The target was a DUF4258 domain-containing protein, possibly a single domain of it, and the binder was a nanobody.

Target sequence: MIIKNIKLAVEMNQIIVSRHAKEEAEADNLRLEEILNSVSNGEIIENYDDDKPYPSCLIYGDNKKQEPIHSVWAYNEDTGYAVLITVYRPSPEKWINWRTRRKTT

Starting nanobody: EVQLVESGGGVVQPGGSLRLSCAASGFPFSRSTLYWYRQAAGIERELIAYISYKGKTSYVDSVKGRFTISRDNSENTMYLQMNSLRAEDTGLYYCARPKFLIIDYDPHNPRDYHWGQGTLVTVSS

Modelled complex:
């Protein structure tokens, strides 16, 4: 449900990029175009149902160079906008198959 | 190019009614959430109502029960029916749409919205 709304908002270019997400994208040398490409064919790997003001989710997808990108999105049901909360290049030391958190021991 | 053109403003007595229109073009109207703002002299623009792309409406407390927002997707037009008008409703009325793709969003920054030129509503006895 939420992934369909986020993908539609991306397709319609109804996107808000938070200040934090802009800073994180710049720090990881991620252009907005490649982030959006990763969402269009991406999948939700975690849900954060308790996030405010709206629930959010972590989406995994690849850019055109097949590099993994993780992005956290919310959907504003009142406006139809997807909100990019943060984005980063996932570390293989923390993620199995870019989808599952490694167990800390 | 996004265009928003307001009409229907005028001079009315307290207690009177007006119907504003916002004719829109240059974007997928039926998939857009649209807003009415107003601006009194010397004051920043304030949101008064919106209608979502799904038809959900919301109003600020000062206009609830008096104003009704609606849309006609076949005509690409949004409306604001204003009843029981008061002197405090005097101002320039704008329809608005947030810009596509907003970076570093600030809801108080006029540059984050597409605006019409506004239509003047004057409520005076």
């Amino acid at each position: 449900m939420i992934i369909k709304n986020i993908k539609l908002a991306v397709e319609m270019n109804q996107i808000i990029v938070s200040r934090h997400a802009k800073e994180e994208a710049e720090a990881d040398n991620l252009r907005l175009e490649e982030i959006l490409n990763s969402v269009s064919n991406g999948e939700i790997i975690e849900n954060y149902d308790d996030d405010k003001p709206y629930p959010s989710c972590l989406i995994y997808g690849d850019n055109k160079k097949q590099e993994p990108i993780h992005s956290v999105w919310a959907y504003n049901e009142d406006t139809g906008y997807a909100v990019l909360i943060t984005v980063y290049r996932p570390s293989p030391e923390k993620w199995i198959n870019w989808r599952t958190r490694r167990k800390t021991t | 190019e996004v265009q928003l053109v307001e009409s229907g403003g005028g001079v009315v007595q307290p207690g009177g009614s007006l119907r504003l229109s916002c004719a829109a073009s240059g974007f997928p109207f039926s998939r857009s959430t649209l807003y009415w703002y107003r601006q009194a002299a010397g004051i920043e623009r304030e949101l008064i109502a919106y209608i979502s792309y799904k038809g959900k409406t919301s109003y600020v407390d000062s206009v609830k029960g008096r104003f009704t927002i609606s849309r006609d997707n076949s005509e690409n037009t949004m409306y604001l029916q204003m009843n029981s008008l008061r002197a405090e409703d005097t101002g320039l009325y704008y329809c608005a749409r947030p810009k596509f793709l907003i970076i570093d969003y600030d809801p108080h920054n006029p540059r984050d919205y597409h605006w019409g030129q506004g239509t003047l509503v004057t409520v005076s006895s």

The site comprised target strand residues I15, I16, V17, Y75, G80 and Y81, loop residues N13, Q14 and E77 to T79, and helical residues L8, M12, R19, K22 and L32. Numbering runs sequentially along each chain and follows no antibody scheme. Every structure and effect on binding described here is a computed estimate, plausible perhaps, but not measured. The starting nanobody, which served as the first working design, could not be placed on the target with confidence.

In round 1, the CDR1 substitution T33->A was predicted to improve binding. The nanobody now took up a defined pose, with A33 resting against target T79. Threonine's branched side chain may have been too bulky for so close an approach, where a lone methyl group fitted. A33 entered the working design.

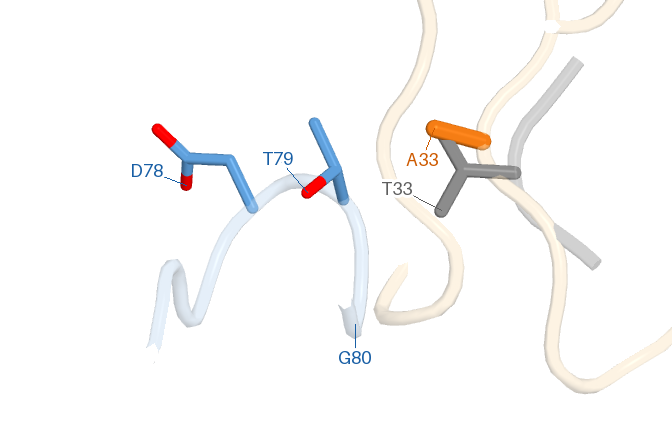
T33->A beside target D78, T79 and G80, with the old side chain in gray, the new one in orange and target residues in blue. The close-ups each come from a single predicted structure, whose polar contacts are dashed; the text follows the consensus of the predictions, so the two can differ.

Round 2 tried F100->P in CDR3, and the predicted effect was negative. The phenylalanine had lain against target N13, and with proline the placement became uncertain. Proline both removes the aromatic surface and restricts the backbone, and either could have been responsible. F100 stayed.

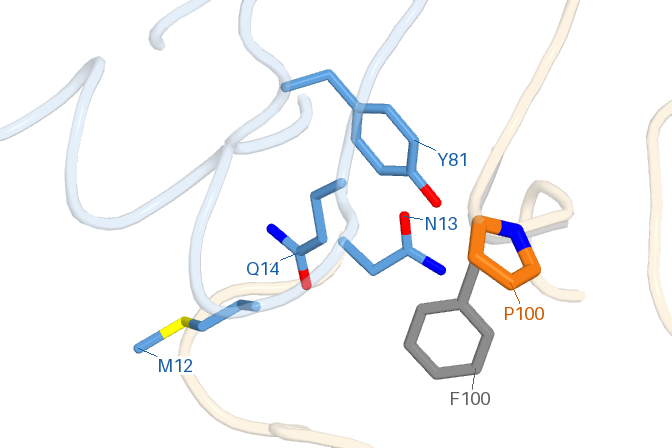
F100->P with target M12, N13, Q14 and Y81.

I103->L, in CDR3, came in round 3 and was expected to reduce affinity sharply. I103 had nestled against target V17 and K22, whereas the leucine variant had no reliable pose. Since these side chains are isomers, shape probably mattered more than hydrophobicity. Isoleucine branches at the beta carbon, which also favors an extended backbone.

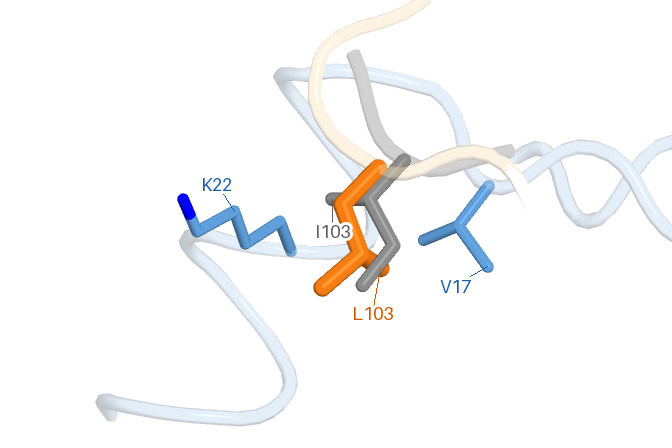
I103->L next to target V17 and K22.

Round 4 made the CDR3 substitution I102->P, which was predicted to be strongly deleterious. I102 had touched target I16 and formed main-chain hydrogen bonds with I15 and V17, as one beta strand does with another. Proline has no amide hydrogen to donate, so it likely broke this pairing, and no convincing complex remained.

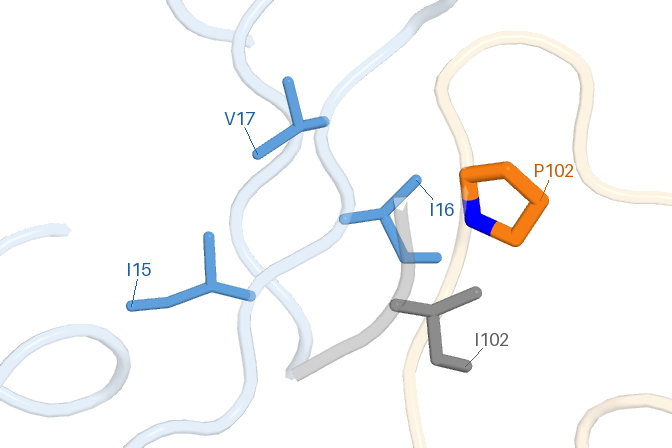
I102->P laid onto the earlier design's pose, alongside target I15, I16 and V17.

Round 5 combined F100->P and D104->F in CDR3, and the variant was predicted to bind far more weakly. F100 had contacted target N13, while D104 had paired its backbone with target V17 and made a salt bridge to R19. The variant lacked a settled pose. Losing the charge may have added to the cost already seen for proline.

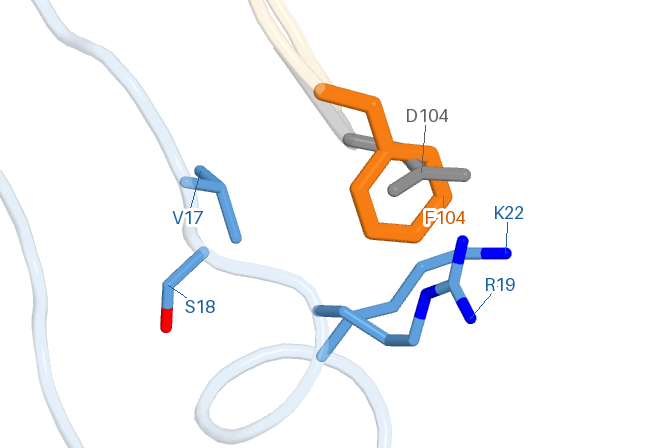
D104->F among target V17, S18, R19 and K22.

In round 6, R31->K in CDR1 together with F100->M in CDR3 was predicted to impair binding severely. R31 had leaned on target M12 and F100 on the adjacent N13. Although lysine preserved the charge and methionine the hydrophobicity, the docking became unreliable. The flat guanidinium or aromatic group may have been missed, but neither substitution was tested alone.

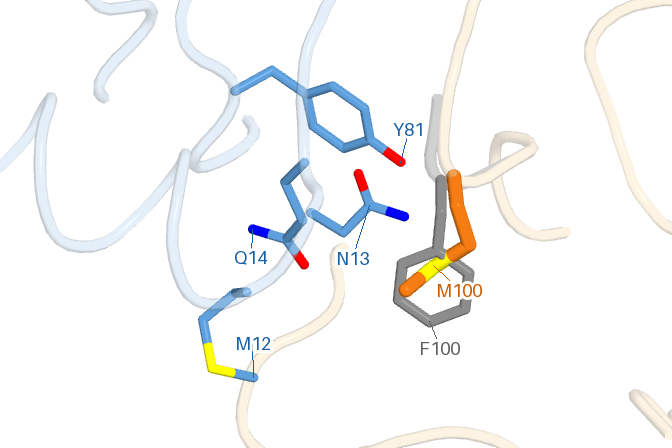
F100->M near target M12, N13, Q14 and Y81.

Round 7 introduced N109->D in CDR3, which was expected to enhance affinity greatly. Neither residue made a persistent contact with the target, so direct interactions did not explain the gain. Elsewhere, binder L101 acquired a main-chain hydrogen bond to target N13, hinting that the new carboxylate influenced how the loop was held. D109 was carried forward with A33.

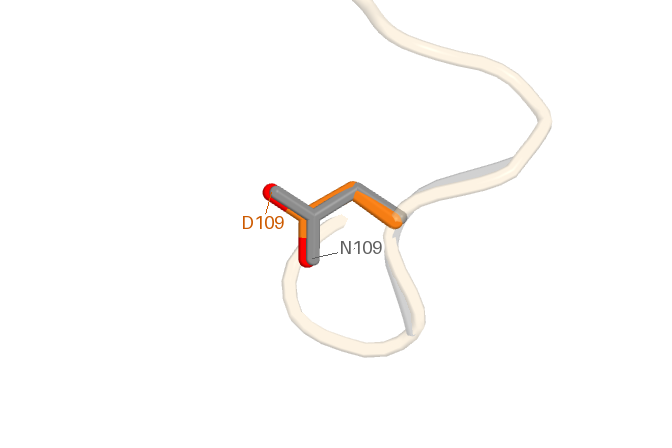
N109->D, with no target residue near enough to be drawn.

Round 8 paired S52->L in CDR2 with D104->G in CDR3, and the predicted effect was strongly negative. S52 had sat against target D78, and D104 had engaged target V17 and R19. Leucine could have crowded the acidic loop, while glycine removed a charge and probably loosened the backbone. Either might account for the loss of a defined pose.

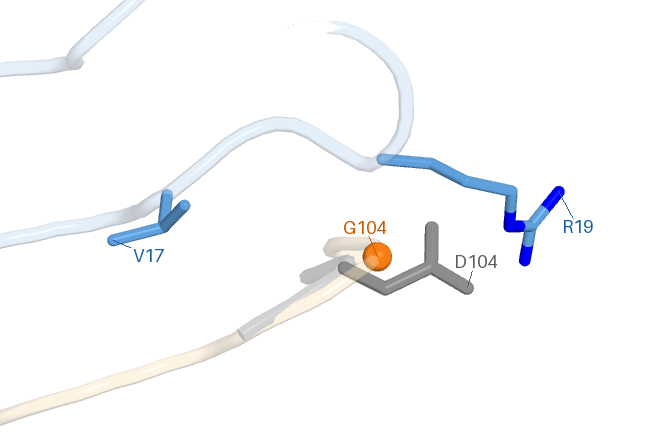
D104->G beside target V17 and R19.

Round 9 tested D104->F alone, and it was predicted to be highly deleterious. The nanobody could no longer be placed reliably, even with F100 intact. Phenylalanine can in principle make the same backbone bond to target V17, so the likely cause lay in the side chain, where a bulky neutral ring replaced the salt-bridge partner of target R19.

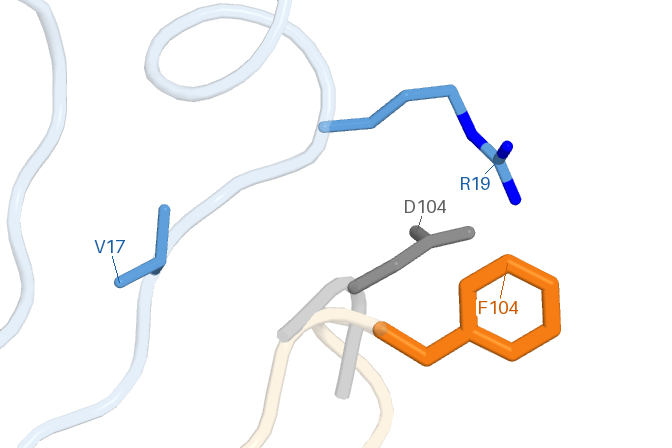
D104->F with target V17 and R19.

In round 10, a variant carrying R31->S in CDR1 and Y53->R in CDR2 was predicted to bind much more weakly. R31 had covered target L8 and M12, Y53 had stretched along target D78 to G80, and both had hydrogen-bonded to target Y75. No trustworthy pose survived. Serine presumably lacked arginine's reach, though the cost could not be divided between the substitutions.

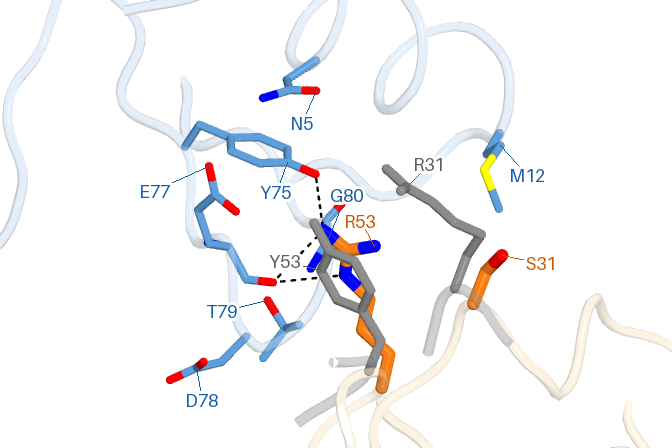
Y53->R and R31->S with target M12, Y75 and E77 to G80.

Round 11 brought S52->K in CDR2, expected to reduce affinity substantially. Serine had fitted against target D78, and although lysine offered a complementary charge, the binding mode became uncertain. Together with the earlier leucine variant, this suggested that there was little room for a large side chain here.

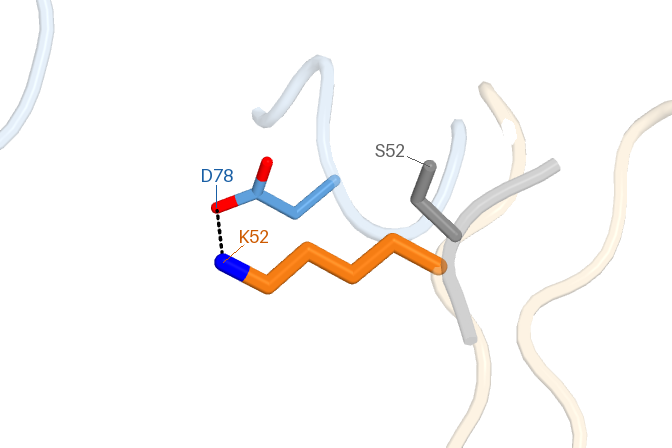
S52->K next to target D78.

Round 12 joined Y53->I in CDR2 with L101->I in CDR3, and the result was predicted to bind more tightly. I53 gave up the tyrosine's hydrogen bond to target Y75 and its contact with G80, lying instead along E77, D78 and T79 with the backbone bond to D78 preserved. I101 still touched target I15 and L32 and now rested on N13, but lost the main-chain bonds to N13 and I15. Binder F100 took up a backbone bond to target I15 and let go of Q14. The strand pairing had apparently readjusted, though neither substitution could be credited alone. Both joined the working design.

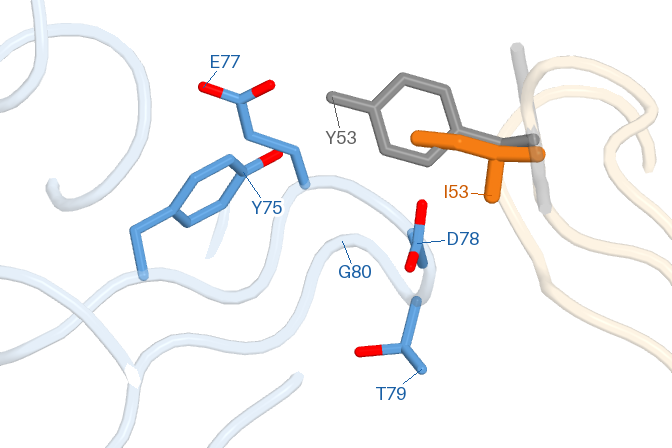
Y53->I alongside target Y75 and E77 to G80.

In round 13, Y50->F in CDR2 plus F100->V in CDR3 was predicted to impair binding markedly. Y50 had only grazed target D78, whereas F100 had contacted target N13 and bonded to I15. The variant had no dependable pose. Valine seemed the likelier cause, given the other results at position 100, but a role for the tyrosine hydroxyl could not be excluded.

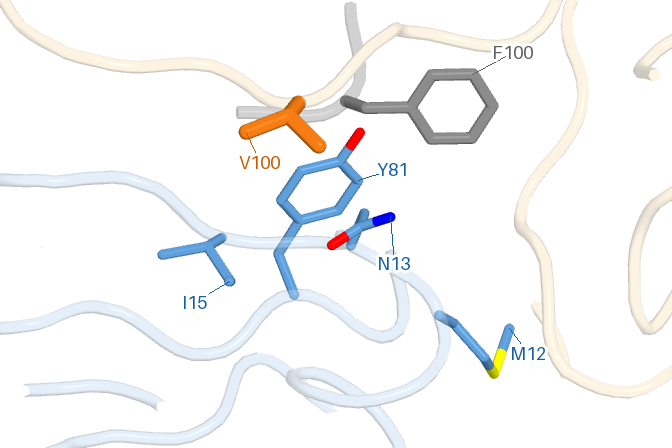
F100->V among target M12, N13, I15 and Y81.

Round 14 made I53->R in CDR2, which was predicted to be deleterious. Arginine kept the backbone bond to target D78, hydrogen-bonded to Y75 and the E77 main chain, and reached G80, but it lost isoleucine's packing along E77 to T79. New polar bonds must repay the cost of shedding water and immobilizing a flexible side chain, and here they may not have done so. I53 stayed.

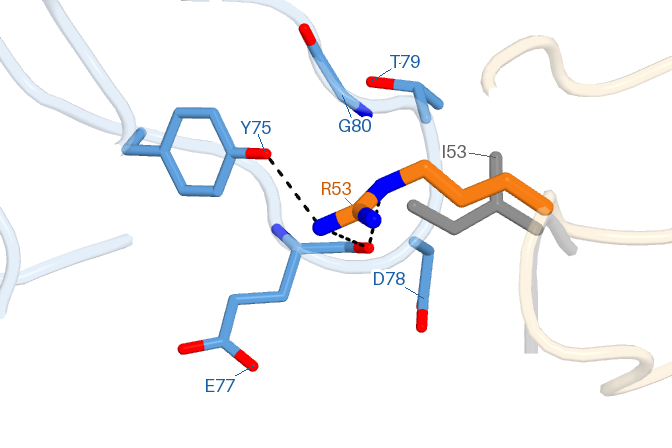
I53->R with target Y75 and E77 to G80.

For round 15, the CDR3 substitution I101->V was predicted to be neutral. The shorter side chain held on to target I15 but no longer reached N13 or L32, suggesting that those outer contacts contributed little. The working design kept I101.

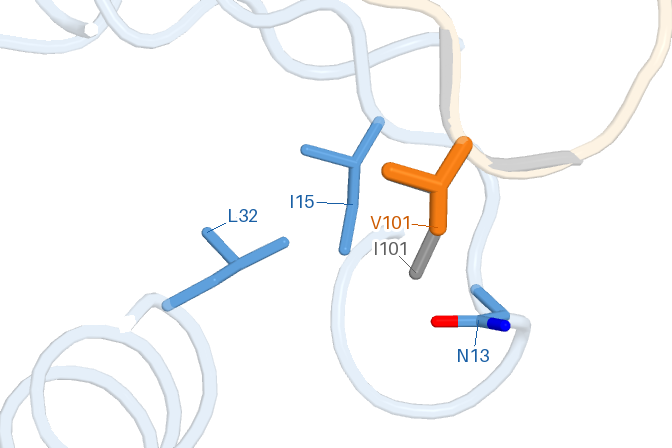
I101->V near target N13, I15 and L32.

Round 16 tried Y105->L in CDR3, and its predicted effect was large and negative. Leucine still met target I16 and even added S18, yet binder I53 lost its packing against target T79, as did I101 against I15 and D104 against R19. The tyrosine may therefore have helped set the angle at which the whole nanobody sat.

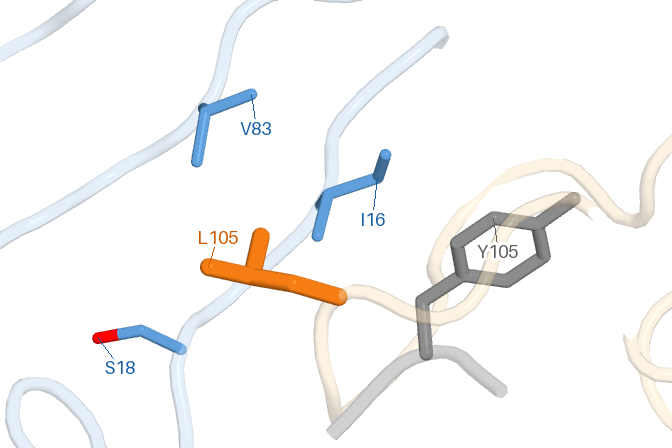
Y105->L beside target I16, S18 and V83.

Round 17 applied F100->P to the current working design, where it was expected to reduce affinity. This time the pose held, along with the contact to target N13 and the backbone bond to I15, which proline could accept through its carbonyl. However, binder R97 lost its hydrogen bond to target Y81, perhaps because the start of CDR3 had shifted.

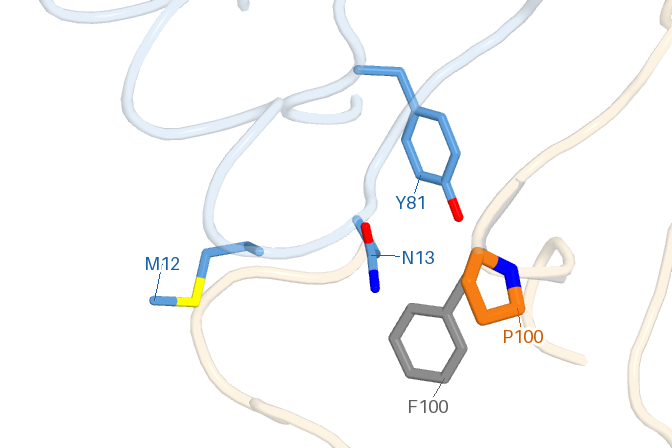
F100->P next to target M12, N13 and Y81.

In round 18, I102->Q in CDR3 was predicted to weaken binding greatly. Glutamine maintained the main-chain bonds with target I15 and V17, but the bond between binder F100 and target I15 disappeared. A hydrophobic, beta-branched side chain probably steadied this stretch in a way that a flexible polar one could not.

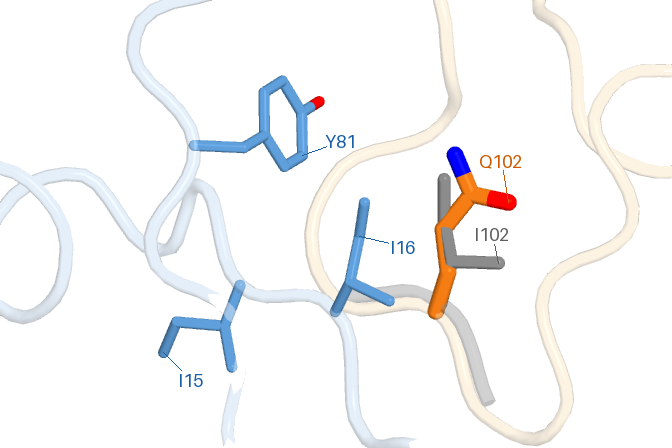
I102->Q with target I15, I16 and Y81.

The highest-ranked design was thus the one from round 12, carrying T33->A, Y53->I, L101->I and N109->D. It was predicted to bind far more tightly than the starting nanobody, through a confidently modelled interface.

Final nanobody: EVQLVESGGGVVQPGGSLRLSCAASGFPFSRSALYWYRQAAGIERELIAYISIKGKTSYVDSVKGRFTISRDNSENTMYLQMNSLRAEDTGLYYCARPKFIIIDYDPHDPRDYHWGQGTLVTVSS

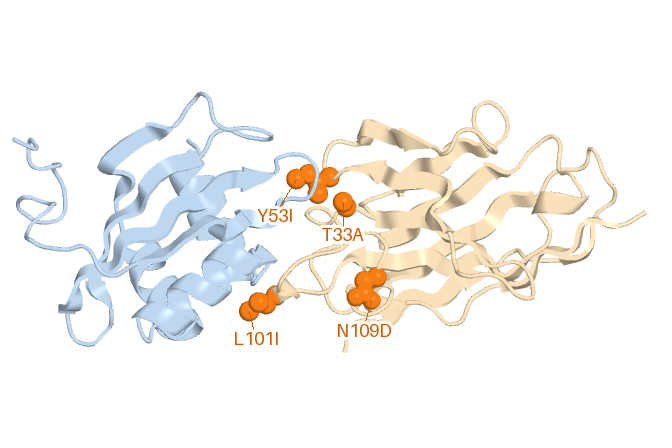
The final complex, with the target in pale blue, the nanobody in pale orange and the side chains that differ from the start as orange spheres.

Above all, the predictions favored a CDR3 that ran as a strand beside target I15 to V17, paired through the backbones of binder residues 100, 102 and 104. Along it they preferred aromatic residues at 100 and 105, isoleucine at 102 and 103, and aspartate at 104 facing target R19. Binder position 101 was more forgiving, with isoleucine and valine about equal against target I15. Aspartate was strongly preferred to asparagine at binder position 109, apparently for indirect reasons.

Against the target's E77 to T79 loop, the models favored small binder residues, alanine at 33 and serine at 52, and isoleucine over arginine at 53. Binder R31 lay across target L8 and M12 and seemed worth keeping, although it was only ever changed alongside another residue. The final model also had salt bridges from binder K54 and K56 to target E77 and D78, and hydrogen bonds from binder residues 97 to 99 to target Y81, but these positions were never varied.

The predictions argued against proline in the pairing strand, bulk at binder position 52, loss of the acid at 104 and a polar side chain at 102. They also counselled caution with swaps that look mild, such as leucine for isoleucine at 103, and with trading close packing for extra hydrogen bonds.